The surface we are looking at has two parts lying side by side: the face of a helix and the edge of a β-sheet, with short loops at one end. It belongs to the small subunit of bacterial acetolactate synthase 2, and the binder that covered it was a minibinder of 65 residues. Everything said here about structures and binding came from computed predictions, and none of it was measured.

Here is the target: MNNYKLIIMTDDRQVVLERILQVTRYRGFLINGINAQVNTGNQIATIELYVSSERPIELLIDQINKLIDIKGVKVDNKAENNSAQQHSA

And here is the starting design: SNDTINISLPGFSSESIRRVGLAVLDLSYNGIDVDSEEASRDYRRGLTEEEIEATKRVVREALAQ

The two are predicted to dock like this:
């Protein structure tokens, strides 16, 4: 079981979050938490999605990238070298 | 201002976190008063009482910012 943090940039639309969560569940990823910025105007919304699974995270990333209104997806916590070097010091 | 909504629900299942997350964001995007009877009925569909209380708590904490 691996834990991942996805940073998803999307249009500022509630419907896209619903689709993100549907795909996440459908592909067998457990949702551990959600952190979402609700912005006004035409700004890109940032959604942080905390998930866990035995499956490769690339499966979920590929599916999210296919959704309309997704501007980008990146993984913030890869096992190789992320936690200490992601420290924003 | 900071319009960040944090949905971290220790002890809740993945499905509960998903349902509460959608309810919180729906209420927030539409500016719906979580304490109104009509709003409570709409977002309560498919949620347990525990999930409803978590939704109210998260929305109220976000509004207190």
């Amino acid at each position: 079981m691996n834990n991942y943090k996805l940073i998803i940039m999307t249009d500022d639309r509630q419907v896209v979050l619903e689709r993100i969560l549907q795909v996440t569940r459908y592909r067998g990823f457990l949702i551990n938490g959600i952190n979402a910025q609700v912005n006004t105007g035409n700004q890109i919304a940032t959604i942080e999605l905390y998930v866990s699974s035995e499956r490769p995270i690339e499966l979920l990333i590929d599916q999210i990238n296919k959704l309309i209104d997704i501007k980008g997806v990146k993984v913030d916590n890869k096992a190789e070298n992320n936690s200490a070097q992601q420290h924003s010091a | 201002s900071n319009d960040t909504i944090n949905i971290s629900l220790p002890g809740f299942s993945s499905e509960s976190i998903r349902r509460v997350g959608l309810a919180v964001l729906d209420l927030s995007y539409n500016g719906i008063d979580v304490d109104s009877e009509e709003a409570s009925r709409d977002y309560r569909r498919g949620l347990t009482e525990e999930e409803i209380e978590a939704t109210k708590r998260v929305v109220r904490e976000a509004l207190a910012q």

That design was the current lead when the comparisons began, and it could not be placed on the target with confidence. The first variant put G21N into the binder's first helix, and predicted affinity fell. Asparagine added bulk and a polar group where there had been no side chain, but neither version had a reliable position on the target, so no contact could explain the loss.

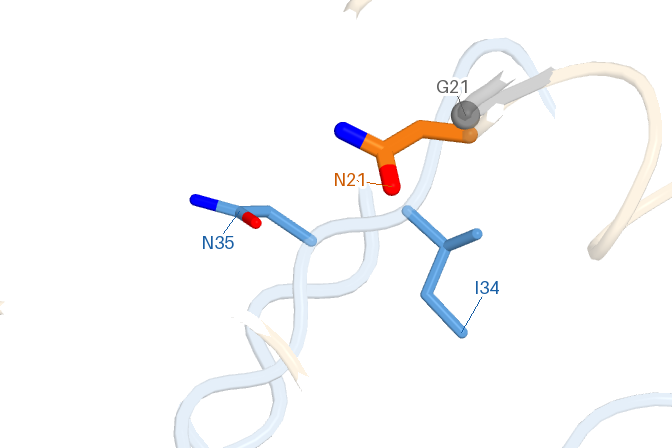
G21N near target I34 and N35, with the old binder overlaid on the new pose, the old residue in gray, the new one in orange and target residues in blue. Throughout, dashed lines are the polar contacts of just the one model drawn; the description keeps to bonds found in a majority of the models.

L25R, one turn along the same helix, was predicted to impair binding. The placement remained uncertain. A long, charged side chain may have been a poor substitute for a hydrophobic one here, though that is an inference from chemistry alone.

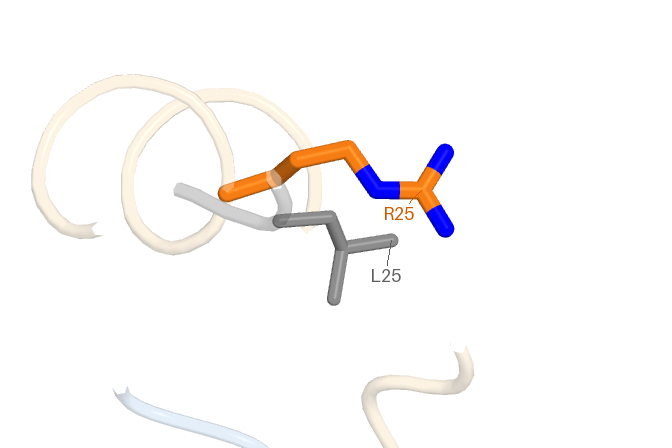
L25R, with the old binder overlaid on the new pose and no target residue near enough to draw.

With R18I, predicted affinity stayed about the same. This variant did settle into a defined position, with the binder's isoleucine resting against target L21, R25 and I31. A plausible set of contacts was evidently not enough to make a better design, and the replacement was not carried forward.

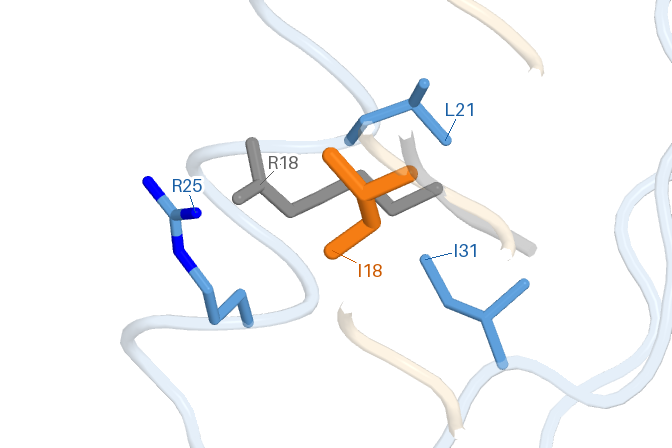
R18I with target L21, R25 and I31.

Next came a pair, S14M/D26G, and predicted binding was weaker. There was no trustworthy interface to inspect before or after. Glycine tends to destabilize a helix, which could have mattered, but the two replacements arrived together and neither could be blamed separately.

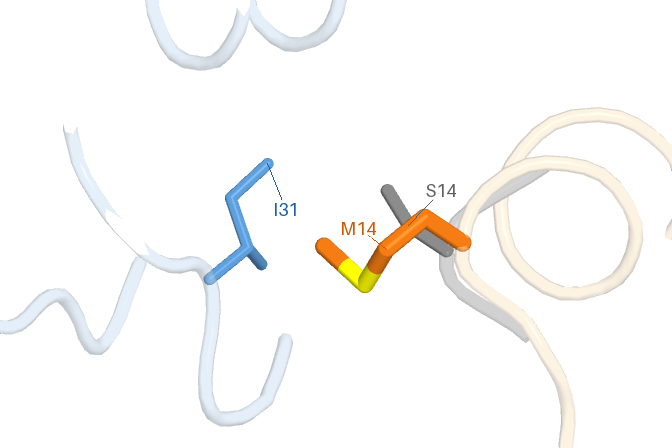
S14M beside target I31, with the old binder superimposed on the new pose.

Another pair, L22E/D26P, was predicted to be harmful. Again the complex was too uncertain to read. Glutamate put a charge in place of a hydrophobic side chain, and proline lacks the backbone NH that a helix uses for hydrogen bonding, so either might have contributed.

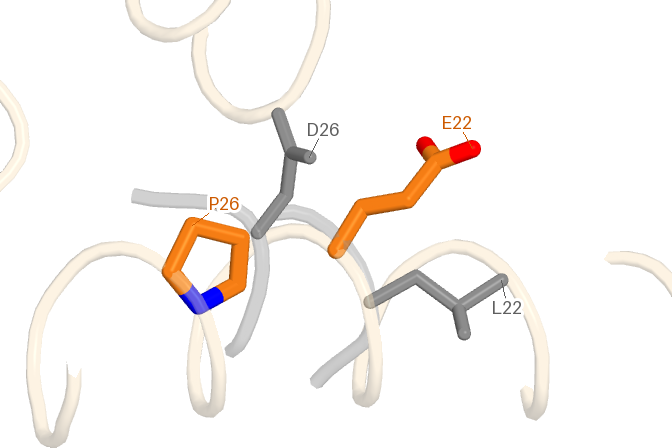
L22E/D26P, with the old binder superimposed on the new pose and no target residue within drawing distance.

When S14W was tried on its own, predicted affinity decreased. Neither serine nor tryptophan gave a dependable placement. Both variants that enlarged binder position 14 had lost ground, which might mean that room was limited there, although the methionine had come with a second replacement. The starting design remained the current lead.

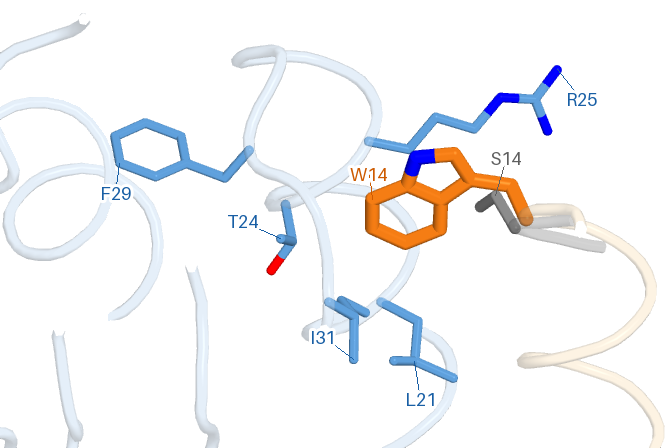
S14W among target L21, T24, R25, F29 and I31, with the old binder overlaid on the new pose.

Now we move to the binder's first strand, where D3H made predicted affinity rise sharply. The binder went from an uncertain placement to a defined one, in which its H3 lay against target V38 and the two residues were hydrogen bonded backbone to backbone. That is how a strand pairs with the edge of a sheet.

Notice that a backbone bond does not require histidine. One reasonable reading is that aspartate, negatively charged and poorly suited to strands, had worked against pairing beside a hydrophobic valine. This variant became the current lead.

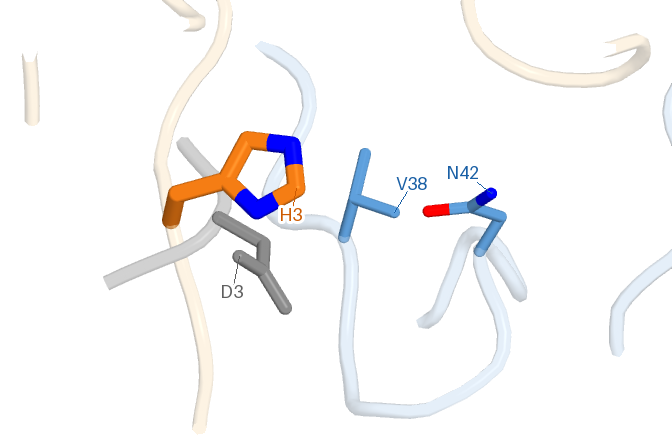
D3H with target V38 and N42.

On that background, S8F was predicted to improve binding. The serine, in the loop after the binder's strand, had made no consistent contact with the target. Phenylalanine lay across target G33, I34, N35 and Y50, and probably helped by covering a patch of sheet that serine was too small to reach. Binder N6 lost contact with target N35, as did binder L22 with target L17, but the balance was favorable and S8F was kept.

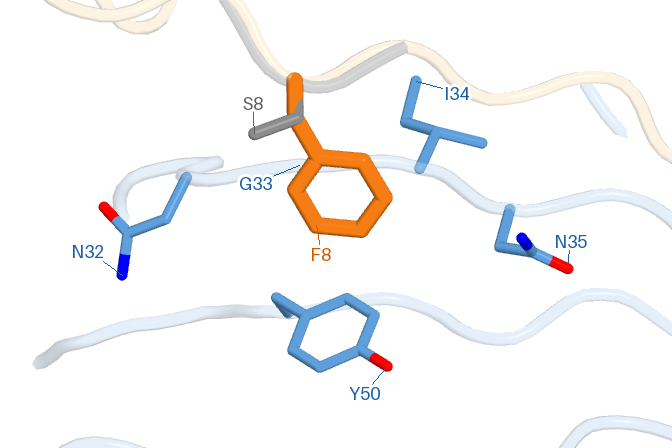
S8F with target N32, G33, I34, N35 and Y50.

Back in the binder's helix, S28I increased predicted affinity. The residue itself explained little: serine had only grazed target N42, and isoleucine only brushed target V38. Next door, however, binder Y29 gained a hydrogen bond to target D12 and packing against D12 and V38. Meanwhile binder H3, R18 and L25 lost their packing with target V38, L21 and I44, respectively. The benefit may have been indirect, through a better seat for the tyrosine. S28I joined the current lead.

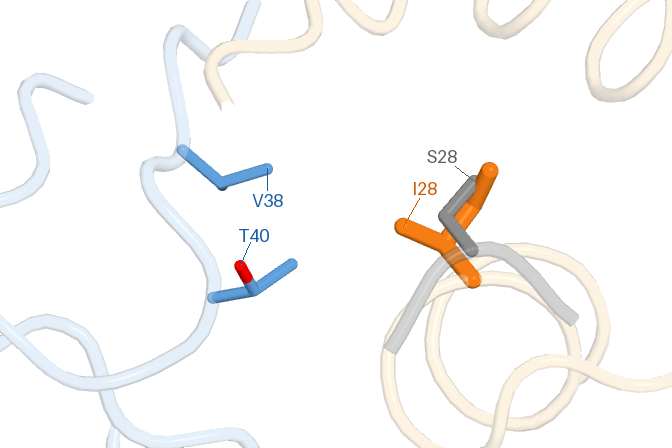
S28I with target V38 and T40.

Then came R18Y, and predicted binding was stronger. The binder's arginine had touched target R25 and I31, which brought like charges close together. Tyrosine kept those contacts without the repulsion and also reached target L21 and Q22. Elsewhere, binder N2 picked up target N39 and binder L25 picked up target E18, while binder L22 let go of target L21.

Remember that isoleucine had also removed this charge, with no net gain. The broad aromatic ring may therefore have mattered as well, although isoleucine had been tried on a different background. R18Y was carried forward.

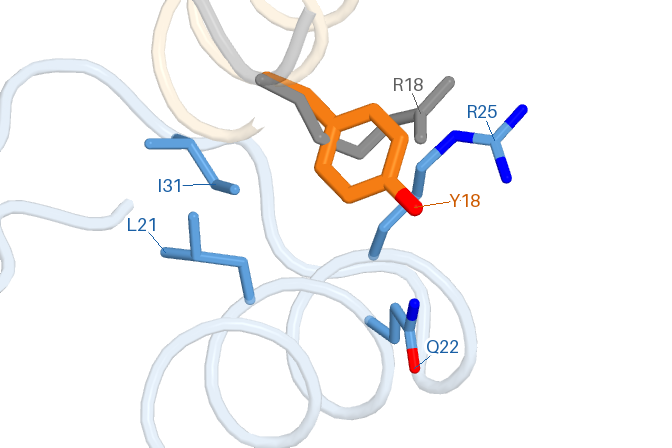
R18Y with target L21, Q22, R25 and I31.

With T4L/Y29M, predicted affinity fell. On the binder's strand, leucine still touched target Q37 but could not make threonine's hydrogen bond to it. On the helix, methionine stayed against target D12, R13, Q14 and L17, but gave up tyrosine's hydrogen bond to D12 and its reach to V38 and T40. Binder L25 also lost target E18, and a new backbone bond between binder S1 and target T40 did not make up the difference. Each replacement removed a hydrogen bond, so the cost could have come from either or both.

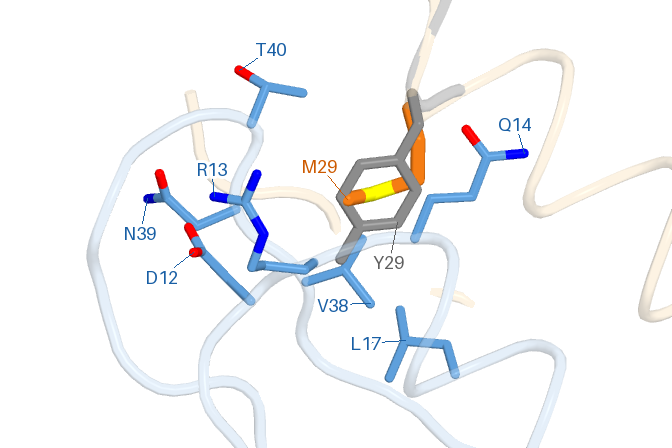
Y29M with target D12, R13, Q14, L17, V38, N39 and T40.

The conservative replacement L25I was predicted to be harmless, with no clear benefit. Leucine had contacted target L17 and E18, whereas isoleucine kept only L17. Binder N2 lost its hydrogen bond to target N39, and binder S14 its packing against target I31. The position seemed to accept either hydrophobic shape, and the current lead stayed as it was.

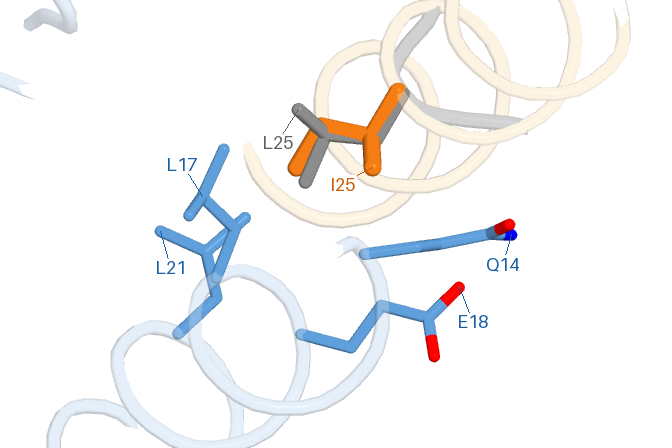
L25I with target Q14, L17, E18 and L21.

The same replacement returned with a partner, as L25I/D26R, and predicted affinity rose. The binder's D26 had been hydrogen bonded to target Q14, but had also sat near the negative charge of target E18. Arginine lay along E18 and formed a salt bridge with it. Binder I25 now touched target Q14, L17 and L21, and binder L22 regained target L21, while binder S14 and I17 lost packing with target I31 and I34, respectively.

Because L25I alone had made little difference, the likely source of the gain was D26R, turning a repulsion into an attraction. Arginine was not tried without the isoleucine, so the two may have cooperated. Both were kept.

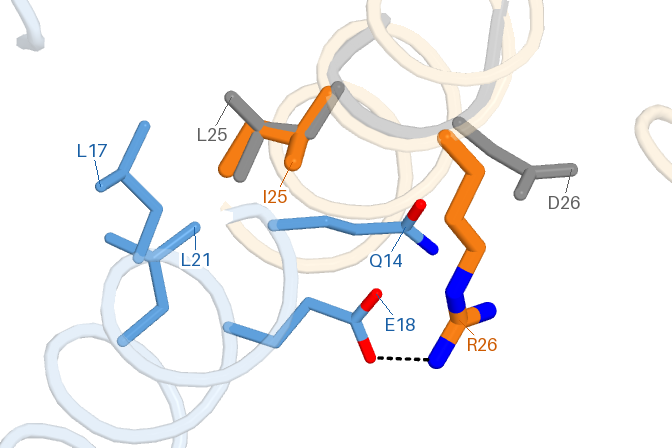
L25I/D26R with target Q14, L17, E18 and L21.

Y29I was predicted to impair binding. The binder's tyrosine had spanned target D12, R13, Q14, L17, V38 and T40, with its hydrogen bond to D12, and isoleucine reached only Q14. Binder T4 also lost its hydrogen bond to target Q37, and binder I5 and I25 came away from target V38 and Q14, though binder S1 gained a hydrogen bond to target T40. Taken with the methionine variant, this suggested that the site favored tyrosine's ring and polar tip over a merely hydrophobic side chain. The tyrosine stayed.

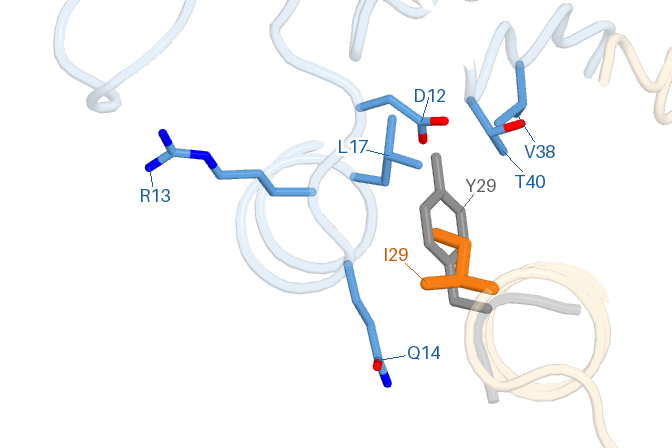
Y29I with target D12, R13, Q14, L17, V38 and T40.

Near the beginning of the binder's helix, E15D left predicted affinity essentially unchanged. Glutamate had both leaned against target R25 and formed a salt bridge with it. The shorter aspartate kept just the salt bridge, so the charge probably counted for more than the length. The current lead retained glutamate.

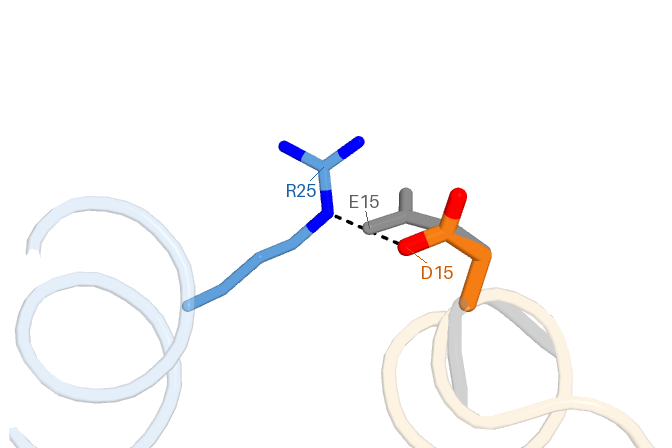
E15D with target R25.

On the binder's strand, H3F was predicted to be neutral. Phenylalanine preserved the backbone bond and the packing with target V38, and also touched target T40. Binder N2 moved its hydrogen bond from target N39 to the backbone of T40, while binder T4 lost its bond to target Q37 and binder I5 its contact with V38. This fitted the idea that histidine was one of several possible improvements on aspartate. H3F was not adopted.

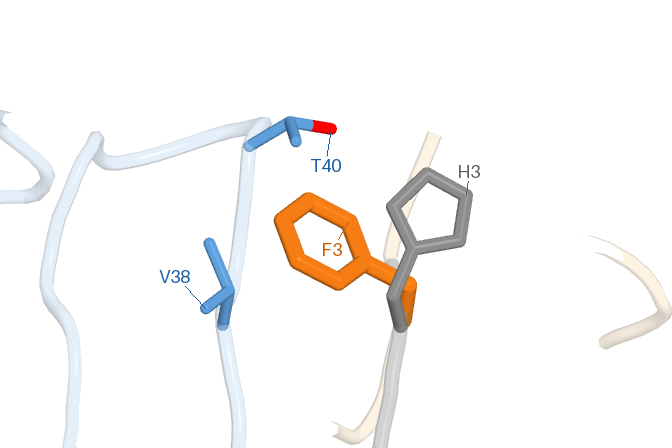
H3F with target V38 and T40.

The best design overall therefore carried D3H/S8F/R18Y/L25I/D26R/S28I. Its predicted binding was far stronger than that of the starting design, and its interface was modelled with confidence.

Here is its sequence: SNHTINIFLPGFSSESIYRVGLAVIRLIYNGIDVDSEEASRDYRRGLTEEEIEATKRVVREALAQ

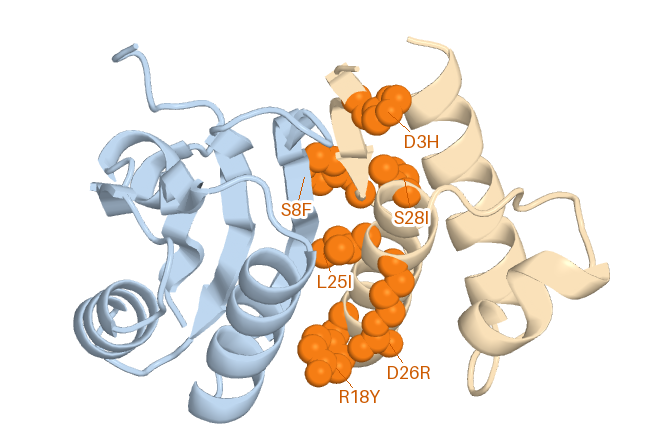
The whole final complex, with the target in pale blue, the binder in pale orange and the side chains that differ from the start as orange spheres.

So what did this target want from a binder? Along the sheet edge, the predictions favored a paired strand, with binder positions 3, 5 and 7 bonded through their backbones to target V38, A36 and I34. Position 3 did about equally well with histidine or phenylalanine. Threonine at 4 supplied a hydrogen bond to target Q37, and an aromatic ring at 8 covered the sheet near target Y50.

Along the binder's helix, they favored tyrosine at 18, against target L21, Q22, R25 and I31, and tyrosine at 29, bridging from target D12 to V38. Between these lay hydrophobic side chains, leucine at 22 and leucine or isoleucine at 25, with isoleucine at 28 apparently helping indirectly. Complementary charges flanked that stretch: either acidic residue at binder position 15 for target R25, and arginine at 26 for target E18.

As for what to avoid in the binder, the predictions argued against aspartate at 3, like charges facing target E18 or R25, and giving up the tyrosine at 29. With less structural support, they also disfavored asparagine at 21, arginine at 25 and a bulky residue at 14. Glutamate at 22 and glycine or proline at 26 appeared only in pairs that lowered predicted affinity, so the case against each of those remained tentative.